# Side-chain replacements in a nanobody against a YceI-like protein

The target was a lipid/polyisoprenoid-binding YceI-like domain-containing protein from a Gammaproteobacteria bacterium.

Target sequence: MSNKFGYPFLHVTGDVQVKPGKGILRRVVLNGLTTAGDLTLYDSLTETGTVIAVLHLDPTTSISVQPISFKYDARFATGLYAGFDGTLVADLTFMYE

Starting nanobody, numbered sequentially rather than by an antibody scheme: QVQLAESGGGLVQAGGSLRLSCAASGRTDTIYSMGWFRQAPGKERDFVAGIRVIIGYPYYADSVKGRFTITRDNYKNTLYLQMDSLKPEDTAVYYCKGGVPDGGSFYRYNVWGQGTLVTVSS

Here is the predicted structure of the unmutated complex.
């Protein structure tokens, strides 16, 4: 287990390959949410394949007023890909190794 | 698998109207969200409008609110974008995006169309 003081991060506002190859998804921070939609986290190089998680995000709930952190601490083997569905508009930060 | 095909793009004068279509084919009964995005030369792809398929709730970017209307024909599995009061800044390639599938599946994906060009001349 690494005793690092901080993790690599990526600021994400659309579909993106966060990291190729194996690693660890530490957390995802929702910084802001403009429109409702699903964020899918894939163990994959593209926006298809094995699903790590689906986040159903809706700004008409109490979520819209504060940053929210989703702690995963989950290994991925192929890569980490973030996929936005047809309606999602959100501002996120991924922390990973 | 789901495939998306856009049509209806073209050249139009400022103040004019166009209607874009996005025809979905394949396992279309599993689509749960659909949306329109646009990309102007040298810019990032921006959200325009989207719809949550089951509840039918529409979303619009502030820049198009009141001018654009998104609708979906569930029978034809076709998403429409009615664009009125067009401005030169609406010039872009317009892309359709769909979310597939949702619910009890461990396998899901998002799908993009190939795009249709809209040019608005002043």
């Amino acid at each position: 287990m690494s005793n690092k003081f901080g993790y690599p991060f990526l600021h994400v506002t659309g579909d993106v390959q966060v990291k190729p190859g194996k690693g660890i998804l530490r957390r995802v921070v929702l910084n802001g949410l403009t429109t409702a939609g699903d964020l899918t986290l894939y163990d994959s190089l593209t926006e298809t394949g094995t699903v790590i998680a689906v986040l159903h995000l809706d700004p008409t709930t109490s979520i819209s007023v504060q940053p929210i952190s989703f702690k995963y601490d989950a290994r991925f083997a192929t890569g980490l890909y973030a996929g936005f569905d047809g309606t999602l508009v959100a501002d996120l930060t991924f922390m990973y190794e | 698998q789901v495939q998306l095909a856009e049509s209806g793009g073209g050249l139009v004068q400022a103040g004019g109207s166009l209607r874009l279509s996005c025809a979905a084919s394949g396992r279309t009964d599993t689509i749960y969200s659909m949306g329109w995005f646009r990309q102007a030369p040298g810019k990032e792809r921006d959200f325009v409008a989207g719809i949550r398929v089951i509840i039918g709730y529409p979303y619009y970017a502030d820049s198009v609110k009141g001018r654009f209307t998104i609708t979906r024909d569930n029978y034809k599995n076709t998403l429409y974008l009615q664009m009125d009061s067009l401005k030169p800044e609406d010039t872009a390639v317009y892309y359709c995006k769909g979310g597939v599938p949702d619910g009890g599946s461990f396998y899901r994906y998002n799908v993009w169309g190939q795009g249709t060009l809209v040019t608005v001349s002043s």

Everything said here about structure and binding comes from computational prediction, not measurement.

## 1. Binder positions 35 and 102

With p.Gly35Tyr and p.Asp102Gly, the complex was predicted to form far less readily, so the starting design remained the parent. The binder's Gly35, in CDR1, had grazed target Gly86, while its Asp102, in CDR3, had no stable contact. The mutant could not be placed reliably on the target. Glycine allows a close approach that a tyrosine ring might block, although a more flexible CDR3 could also have contributed.

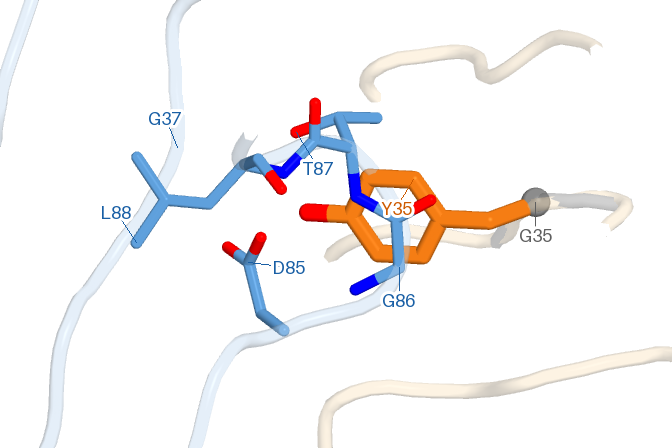
The p.Gly35Tyr mutant overlaid on the parent's pose near target Asp85, Gly86 and Thr87, with the old side chain gray, the new one orange and target residues blue. Dashes in these pictures mark polar contacts in a single prediction; the discussion ignores those that don't recur across predictions.

## 2. Binder positions 51 and 59

Setting p.Ile51Glu and p.Tyr59Trp against the parent gave the parent the advantage in predicted binding. In the binder's CDR2, Ile51 had brushed target Thr87, and Tyr59 had rested against target Thr35, Ala36 and Thr87. No dependable pose emerged for the mutant. Tryptophan may have fitted these small residues poorly, or a charge in place of hydrophobic isoleucine may have unsettled the loop's base.

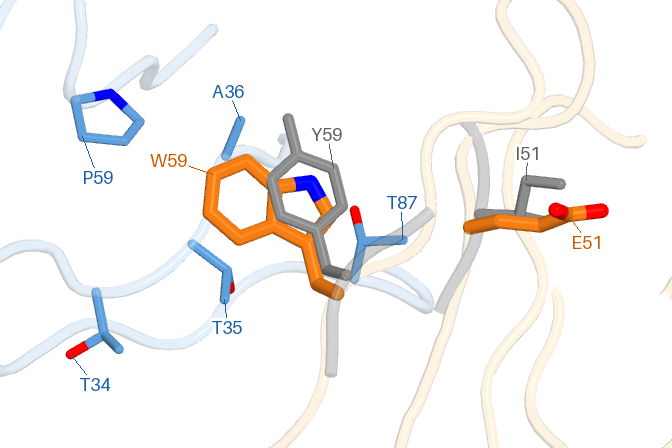
The p.Tyr59Trp and p.Ile51Glu replacements with target Thr35, Ala36 and Thr87.

## 3. Binder positions 59 and 107

Relative to the parent, p.Tyr59Asn with p.Tyr107Phe lowered predicted affinity sharply, and both were dropped. Asparagine removed the binder ring that had covered target Thr35, Ala36 and Thr87. Phenylalanine removed only the hydroxyl of the CDR3 tyrosine lying against target Gly49. Losing the ring was the larger chemical change, but the mutant's pose was uncertain and neither replacement could be singled out.

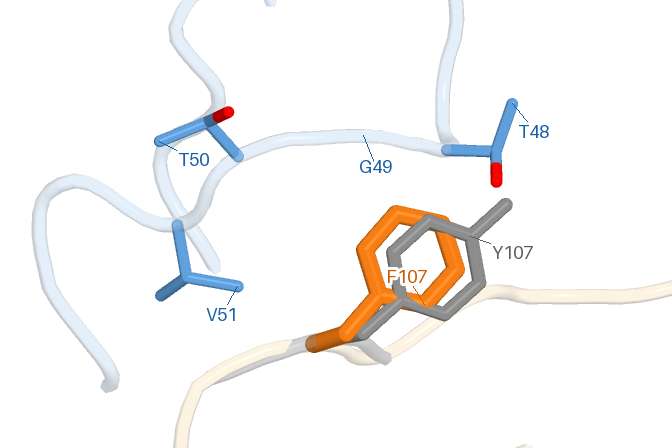
The p.Tyr107Phe replacement with target Thr48, Gly49, Thr50 and Val51.

## 4. Binder positions 33 and 110

The next change, p.Ser33Pro with p.Asn110Phe, loosened the binder's modelled hold, and the parent stayed. The binder's Ser33, in CDR1, had touched target Asp85 and hydrogen-bonded to the backbone of target Gly86. Its Asn110, in CDR3, had bonded to the backbone of target Phe84 and, backbone to backbone, to target Glu47. The mutant found no convincing pose, perhaps because neither new side chain could donate a hydrogen bond.

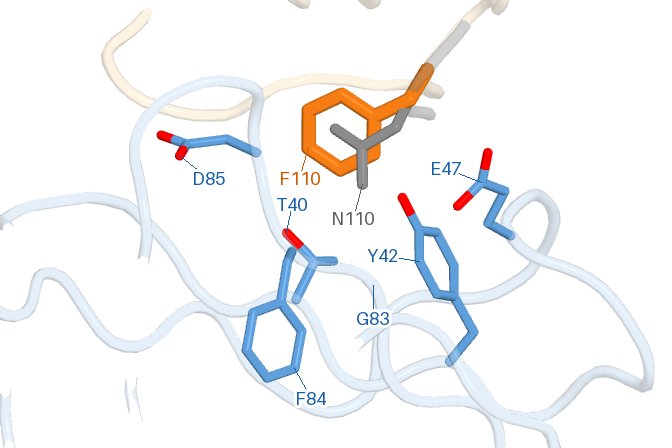
The p.Asn110Phe replacement with target Glu47, Gly83, Phe84 and Asp85.

## 5. Binder positions 52 and 107

For the p.Arg52Ile and p.Tyr107His mutant, predicted affinity declined steeply, leaving the parent in place. The binder's Arg52, in CDR2, had formed salt bridges with target Asp38 and Asp85 and a hydrogen bond with target Thr87. Isoleucine could supply none of these, a plausible reason why no reliable complex emerged. However, histidine also put a smaller ring where the binder's Tyr107 had met target Gly49.

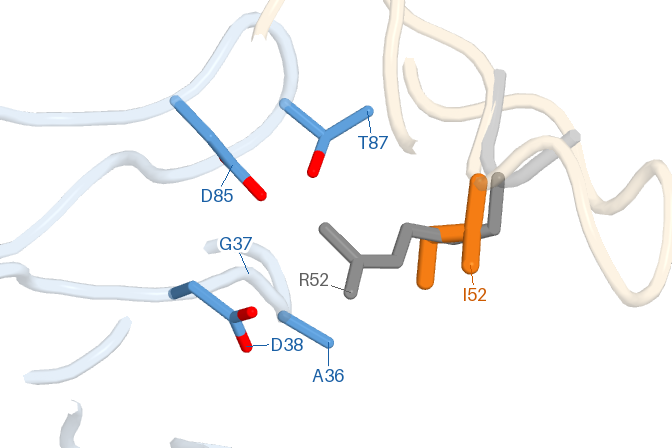
The p.Arg52Ile replacement with target Asp38, Asp85 and Thr87.

## 6. Binder positions 108 and 109

Once the binder carried p.Arg108Lys and p.Tyr109Phe, the complex was expected to form less readily, so neither was kept. In the binder's CDR3, Arg108 had paired with target Asp38 and lain across target Thr40, Val51 and Val54, while Tyr109 had touched target Thr48. The mutant's placement was unresolved. Lysine keeps the positive charge but lacks arginine's flat, multiply hydrogen-bonding tip, which may have mattered on this strand surface.

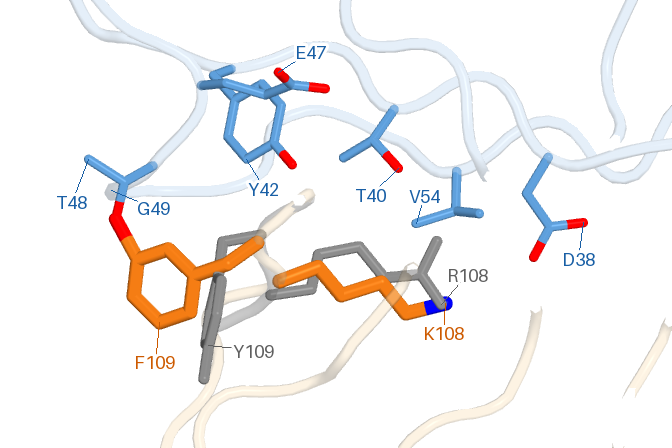
The p.Arg108Lys and p.Tyr109Phe replacements with target Asp38, Thr40, Thr48 and Val54.

## 7. Binder positions 29 and 55

Comparing p.Asp29Phe and p.Ile55Glu with the parent gave the mutant the advantage in predicted binding, and it became the new parent. Together the replacements removed an acid from CDR1 and added one to CDR2, leaving the net charge unchanged. Neither position had a stable target contact before or after, so contacts did not explain the gain.

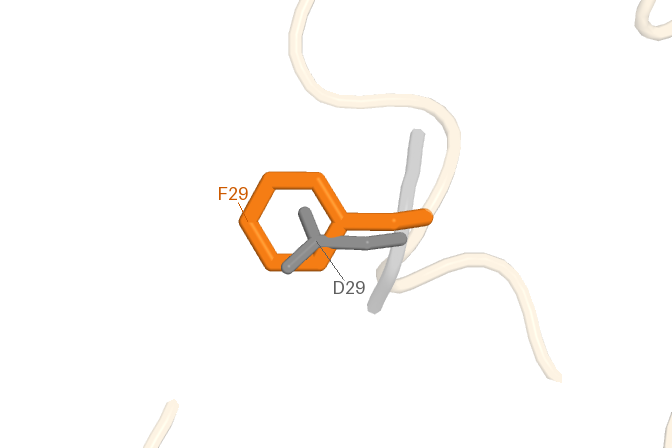
The p.Asp29Phe replacement, with no target residue near enough to draw.

## 8. Binder positions 34 and 109

Against this new baseline, p.Met34Arg with p.Tyr109Asp greatly lowered predicted affinity and was not retained. The binder's Met34, in CDR1, had only skimmed target Gly86 and Thr87, and its Tyr109 had leaned on target Thr48. The mutant had no trustworthy pose. Aspartate removed an aromatic ring and introduced a negative charge near target Glu47, so repulsion was one possible cause.

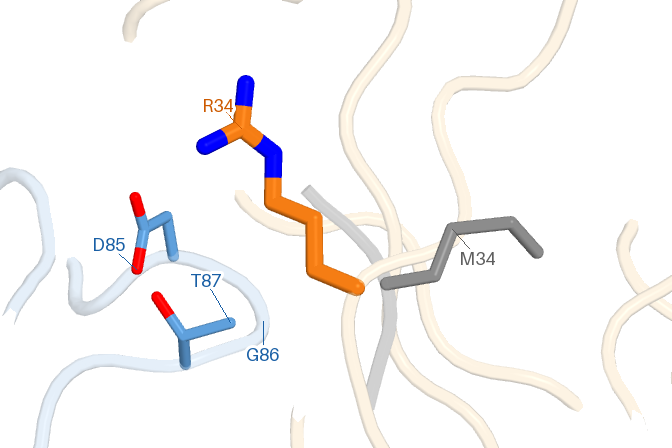
The p.Met34Arg mutant overlaid on the parent's pose near target Asp85, Gly86 and Thr87.

## 9. Binder positions 58 and 103

Introducing p.Pro58Ile and p.Gly103Pro tightened the modelled hold, and both were carried into the next parent. Neither binder position engaged the target steadily in either form, and the binder's Arg108 even lost a hydrogen bond to target Thr40. Proline restricts the backbone, so removing one from CDR2 and adding one to CDR3 may have favored suitable loop shapes. The contacts themselves offered no explanation.

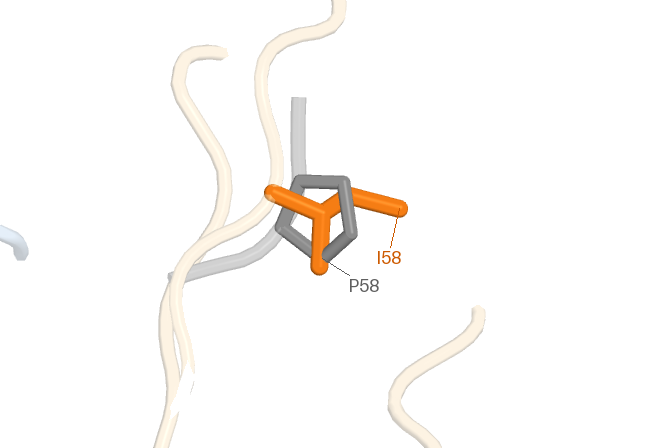
The p.Pro58Ile replacement, with no target residue within drawing range.

## 10. Binder positions 52 and 107

For the p.Arg52Lys and p.Tyr107Arg mutant, computed affinity fell far below that of the parent, which was kept. The binder's Lys52 still touched target Thr87 but lost the hydrogen bond to it and both salt bridges, to target Asp38 and Asp85. Positive charge alone was apparently insufficient to span these partners.

The binder's Arg107 merely grazed target Gly49 and Val51, whereas tyrosine had packed against target Gly49 and Thr50. Its Lys97 also lost contact with target Gly86, and its Arg108 lost a backbone hydrogen bond to target Tyr42.

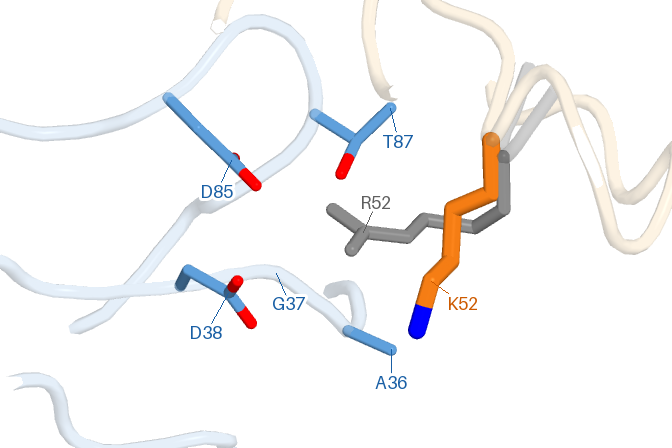
The p.Arg52Lys replacement with target Asp38, Asp85 and Thr87.

## 11. Binder positions 34 and 109

With p.Met34Arg and p.Tyr109Phe, the complex was predicted to form about as readily as before, and the parent was retained. The binder's Arg34 skimmed target Gly86 and Thr87 just as methionine had. Its Tyr109 by now only brushed target Tyr42 and Glu47, and Phe109 kept the light touch on Tyr42. Small shifts elsewhere, including a new hydrogen bond from binder Tyr32 to target Asp38, brought no net benefit.

This tolerance pointed toward p.Arg108Lys in mutant 6 and p.Tyr109Asp in mutant 8 as the likelier liabilities, although those mutants had different parents.

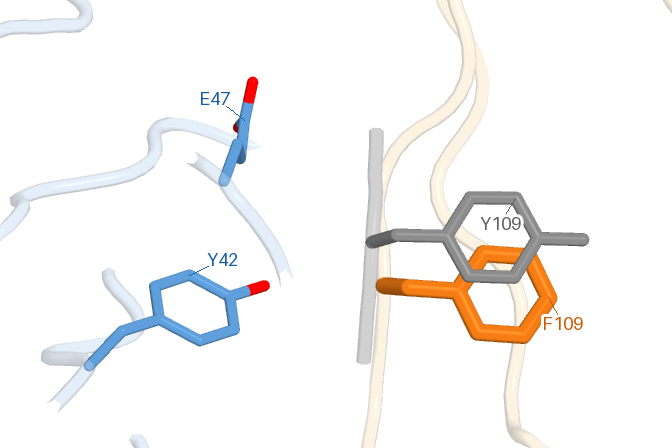
The p.Tyr109Phe replacement with target Tyr42 and Glu47.

## 12. Binder positions 33 and 110

Pitting p.Ser33Tyr and p.Asn110Tyr against the parent left the parent far ahead in predicted binding. The binder's Ser33 and Asn110 had hydrogen-bonded to the backbone of target Gly86 and Phe84, respectively, and Asn110 also to target Glu47. The mutant could not be positioned with confidence. Tyrosine can donate a hydrogen bond, but its hydroxyl sits beyond a bulky ring, probably too far out for such close partners.

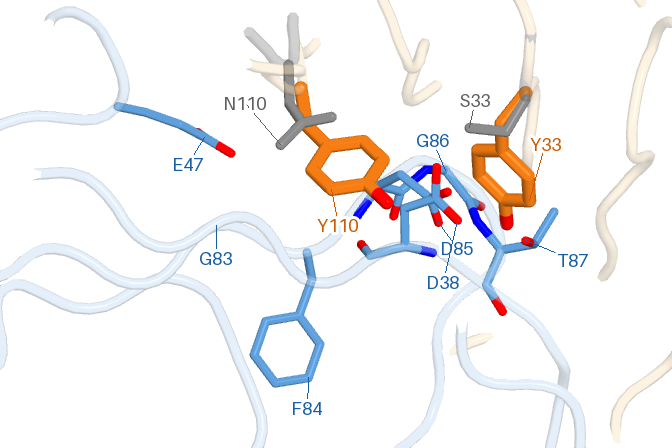
The p.Asn110Tyr and p.Ser33Tyr mutant overlaid on the parent's pose near target Glu47, Phe84, Asp85 and Gly86.

## 13. Binder positions 34 and 110

Taking the parent as the baseline, p.Met34Thr with p.Asn110Glu lowered predicted affinity, and the pair was discarded. The binder's Thr34 kept methionine's faint contacts. Its Glu110 hydrogen-bonded to target Tyr42 and lay against target Gly83 and Phe84, but lacked asparagine's bonds to target Glu47 and the Phe84 backbone. An acid that cannot donate hydrogen bonds probably suited this acidic neighborhood poorly.

Elsewhere, the binder's Tyr32 lost its packing on target Asp38 and Asp85, and new contacts from its Gly35 and Tyr57 did not compensate.

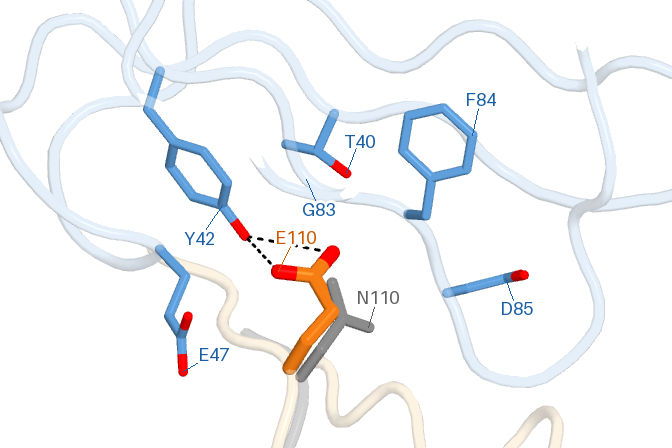
The p.Asn110Glu replacement with target Tyr42, Glu47, Gly83 and Phe84.

## 14. Binder positions 50 and 107

The change to p.Gly50Ala and p.Tyr107Ser made the modelled hold much looser, so the parent stood. In CDR2, the binder's Ala50 pressed on target Thr87, which glycine had scarcely reached. Its Ser107 met target Val51 instead of Gly49 and Thr50.

The binder's Ser33 shifted from target Asp85 toward Gly86 and Thr87, and framework Phe37 and Phe47 lost contact with target Gly86 and Thr87, respectively. The added methyl may have displaced this target loop, though the missing tyrosine ring could also have been responsible.

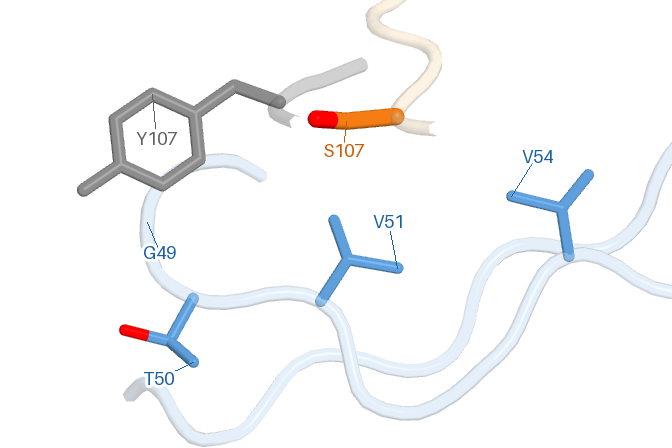
The p.Tyr107Ser replacement with target Gly49, Thr50 and Val51.

## 15. Binder positions 57 and 101

For the p.Tyr57Ile and p.Pro101Val mutant, predicted affinity improved, and it took over as parent. Neither the CDR2 nor the CDR3 position contacted the target consistently, before or after. Elsewhere, the binder's Gly35 gained a backbone-to-backbone hydrogen bond with target Gly86, and its Phe47 settled against target Thr35. The replacements may have helped indirectly, but that hydrogen bond had also appeared in mutants 11 and 13 without an overall gain.

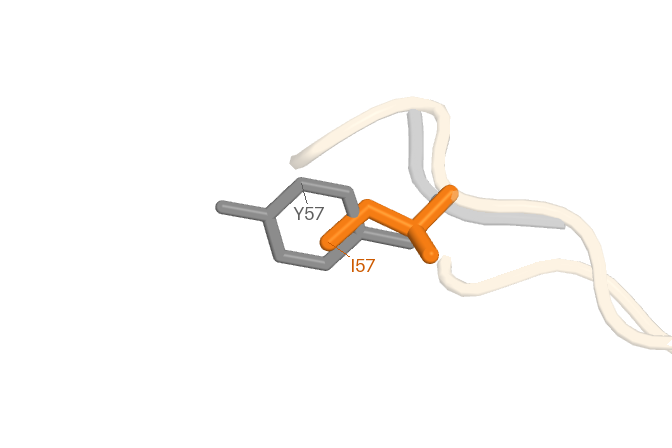
The p.Tyr57Ile replacement, with no target residue close enough to show.

## 16. Binder positions 52 and 97

After p.Arg52Glu and p.Lys97Val, the complex was predicted to form far less readily, and both were rejected. Glutamate put a negative charge where the binder's Arg52 had bridged target Asp38 and Asp85. Valine removed the CDR3 lysine that had paired with target Asp15, bonded to the backbone of target Phe84 and rested on target Asp85 and Gly86. No credible pose remained, consistent with losing positive partners for an acidic surface.

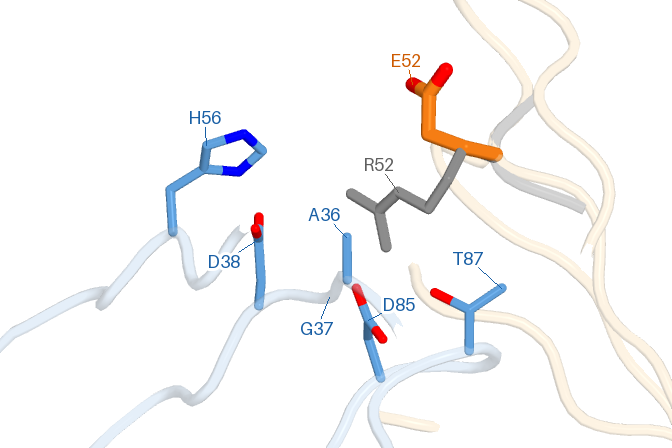
The p.Arg52Glu mutant overlaid on the parent's pose near target Asp38, Asp85 and Thr87.

## The resulting design and the target's preferences

The best design was mutant 15, carrying p.Asp29Phe, p.Ile55Glu, p.Tyr57Ile, p.Pro58Ile, p.Pro101Val and p.Gly103Pro. It was predicted to bind far better than the starting nanobody, with moderate confidence in its interface.

Final sequence: QVQLAESGGGLVQAGGSLRLSCAASGRTFTIYSMGWFRQAPGKERDFVAGIRVIEGIIYYADSVKGRFTITRDNYKNTLYLQMDSLKPEDTAVYYCKGGVVDPGSFYRYNVWGQGTLVTVSS

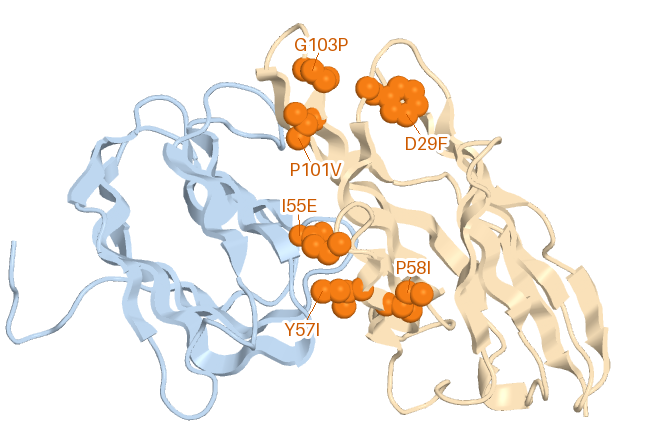
The whole final complex, with the target pale blue, the binder pale orange and side chains that differ from the start as orange spheres.

Because replacements came in pairs, preferences at single positions remained inferences. The predictions favored meeting the target's acids with binder Arg52 at Asp38 and Asp85, Arg108 at Asp38, and Lys97 and hydrogen-bonding Trp112 at Asp15. Along the target's Phe84 to Thr87 stretch, they favored compact polar residues at binder positions 33 and 110 and glycine at 35 and 50.

Aromatic binder residues completed the modelled interface: Tyr32 on target Asp38 and Asp85, Phe37 on target Gly86, and Phe47 and Tyr59 around target Thr35. Binder Tyr107 also seemed worth keeping, since every pair replacing it fared much worse, although it was not among the final design's main contacts.

The predictions disfavored lysine in place of the interface arginines, bulk against the target's Gly86 loop, and acids at binder positions 52, 109 and 110. They favored preserving the contacting residues and varying loop positions away from the target, where all the retained replacements lay.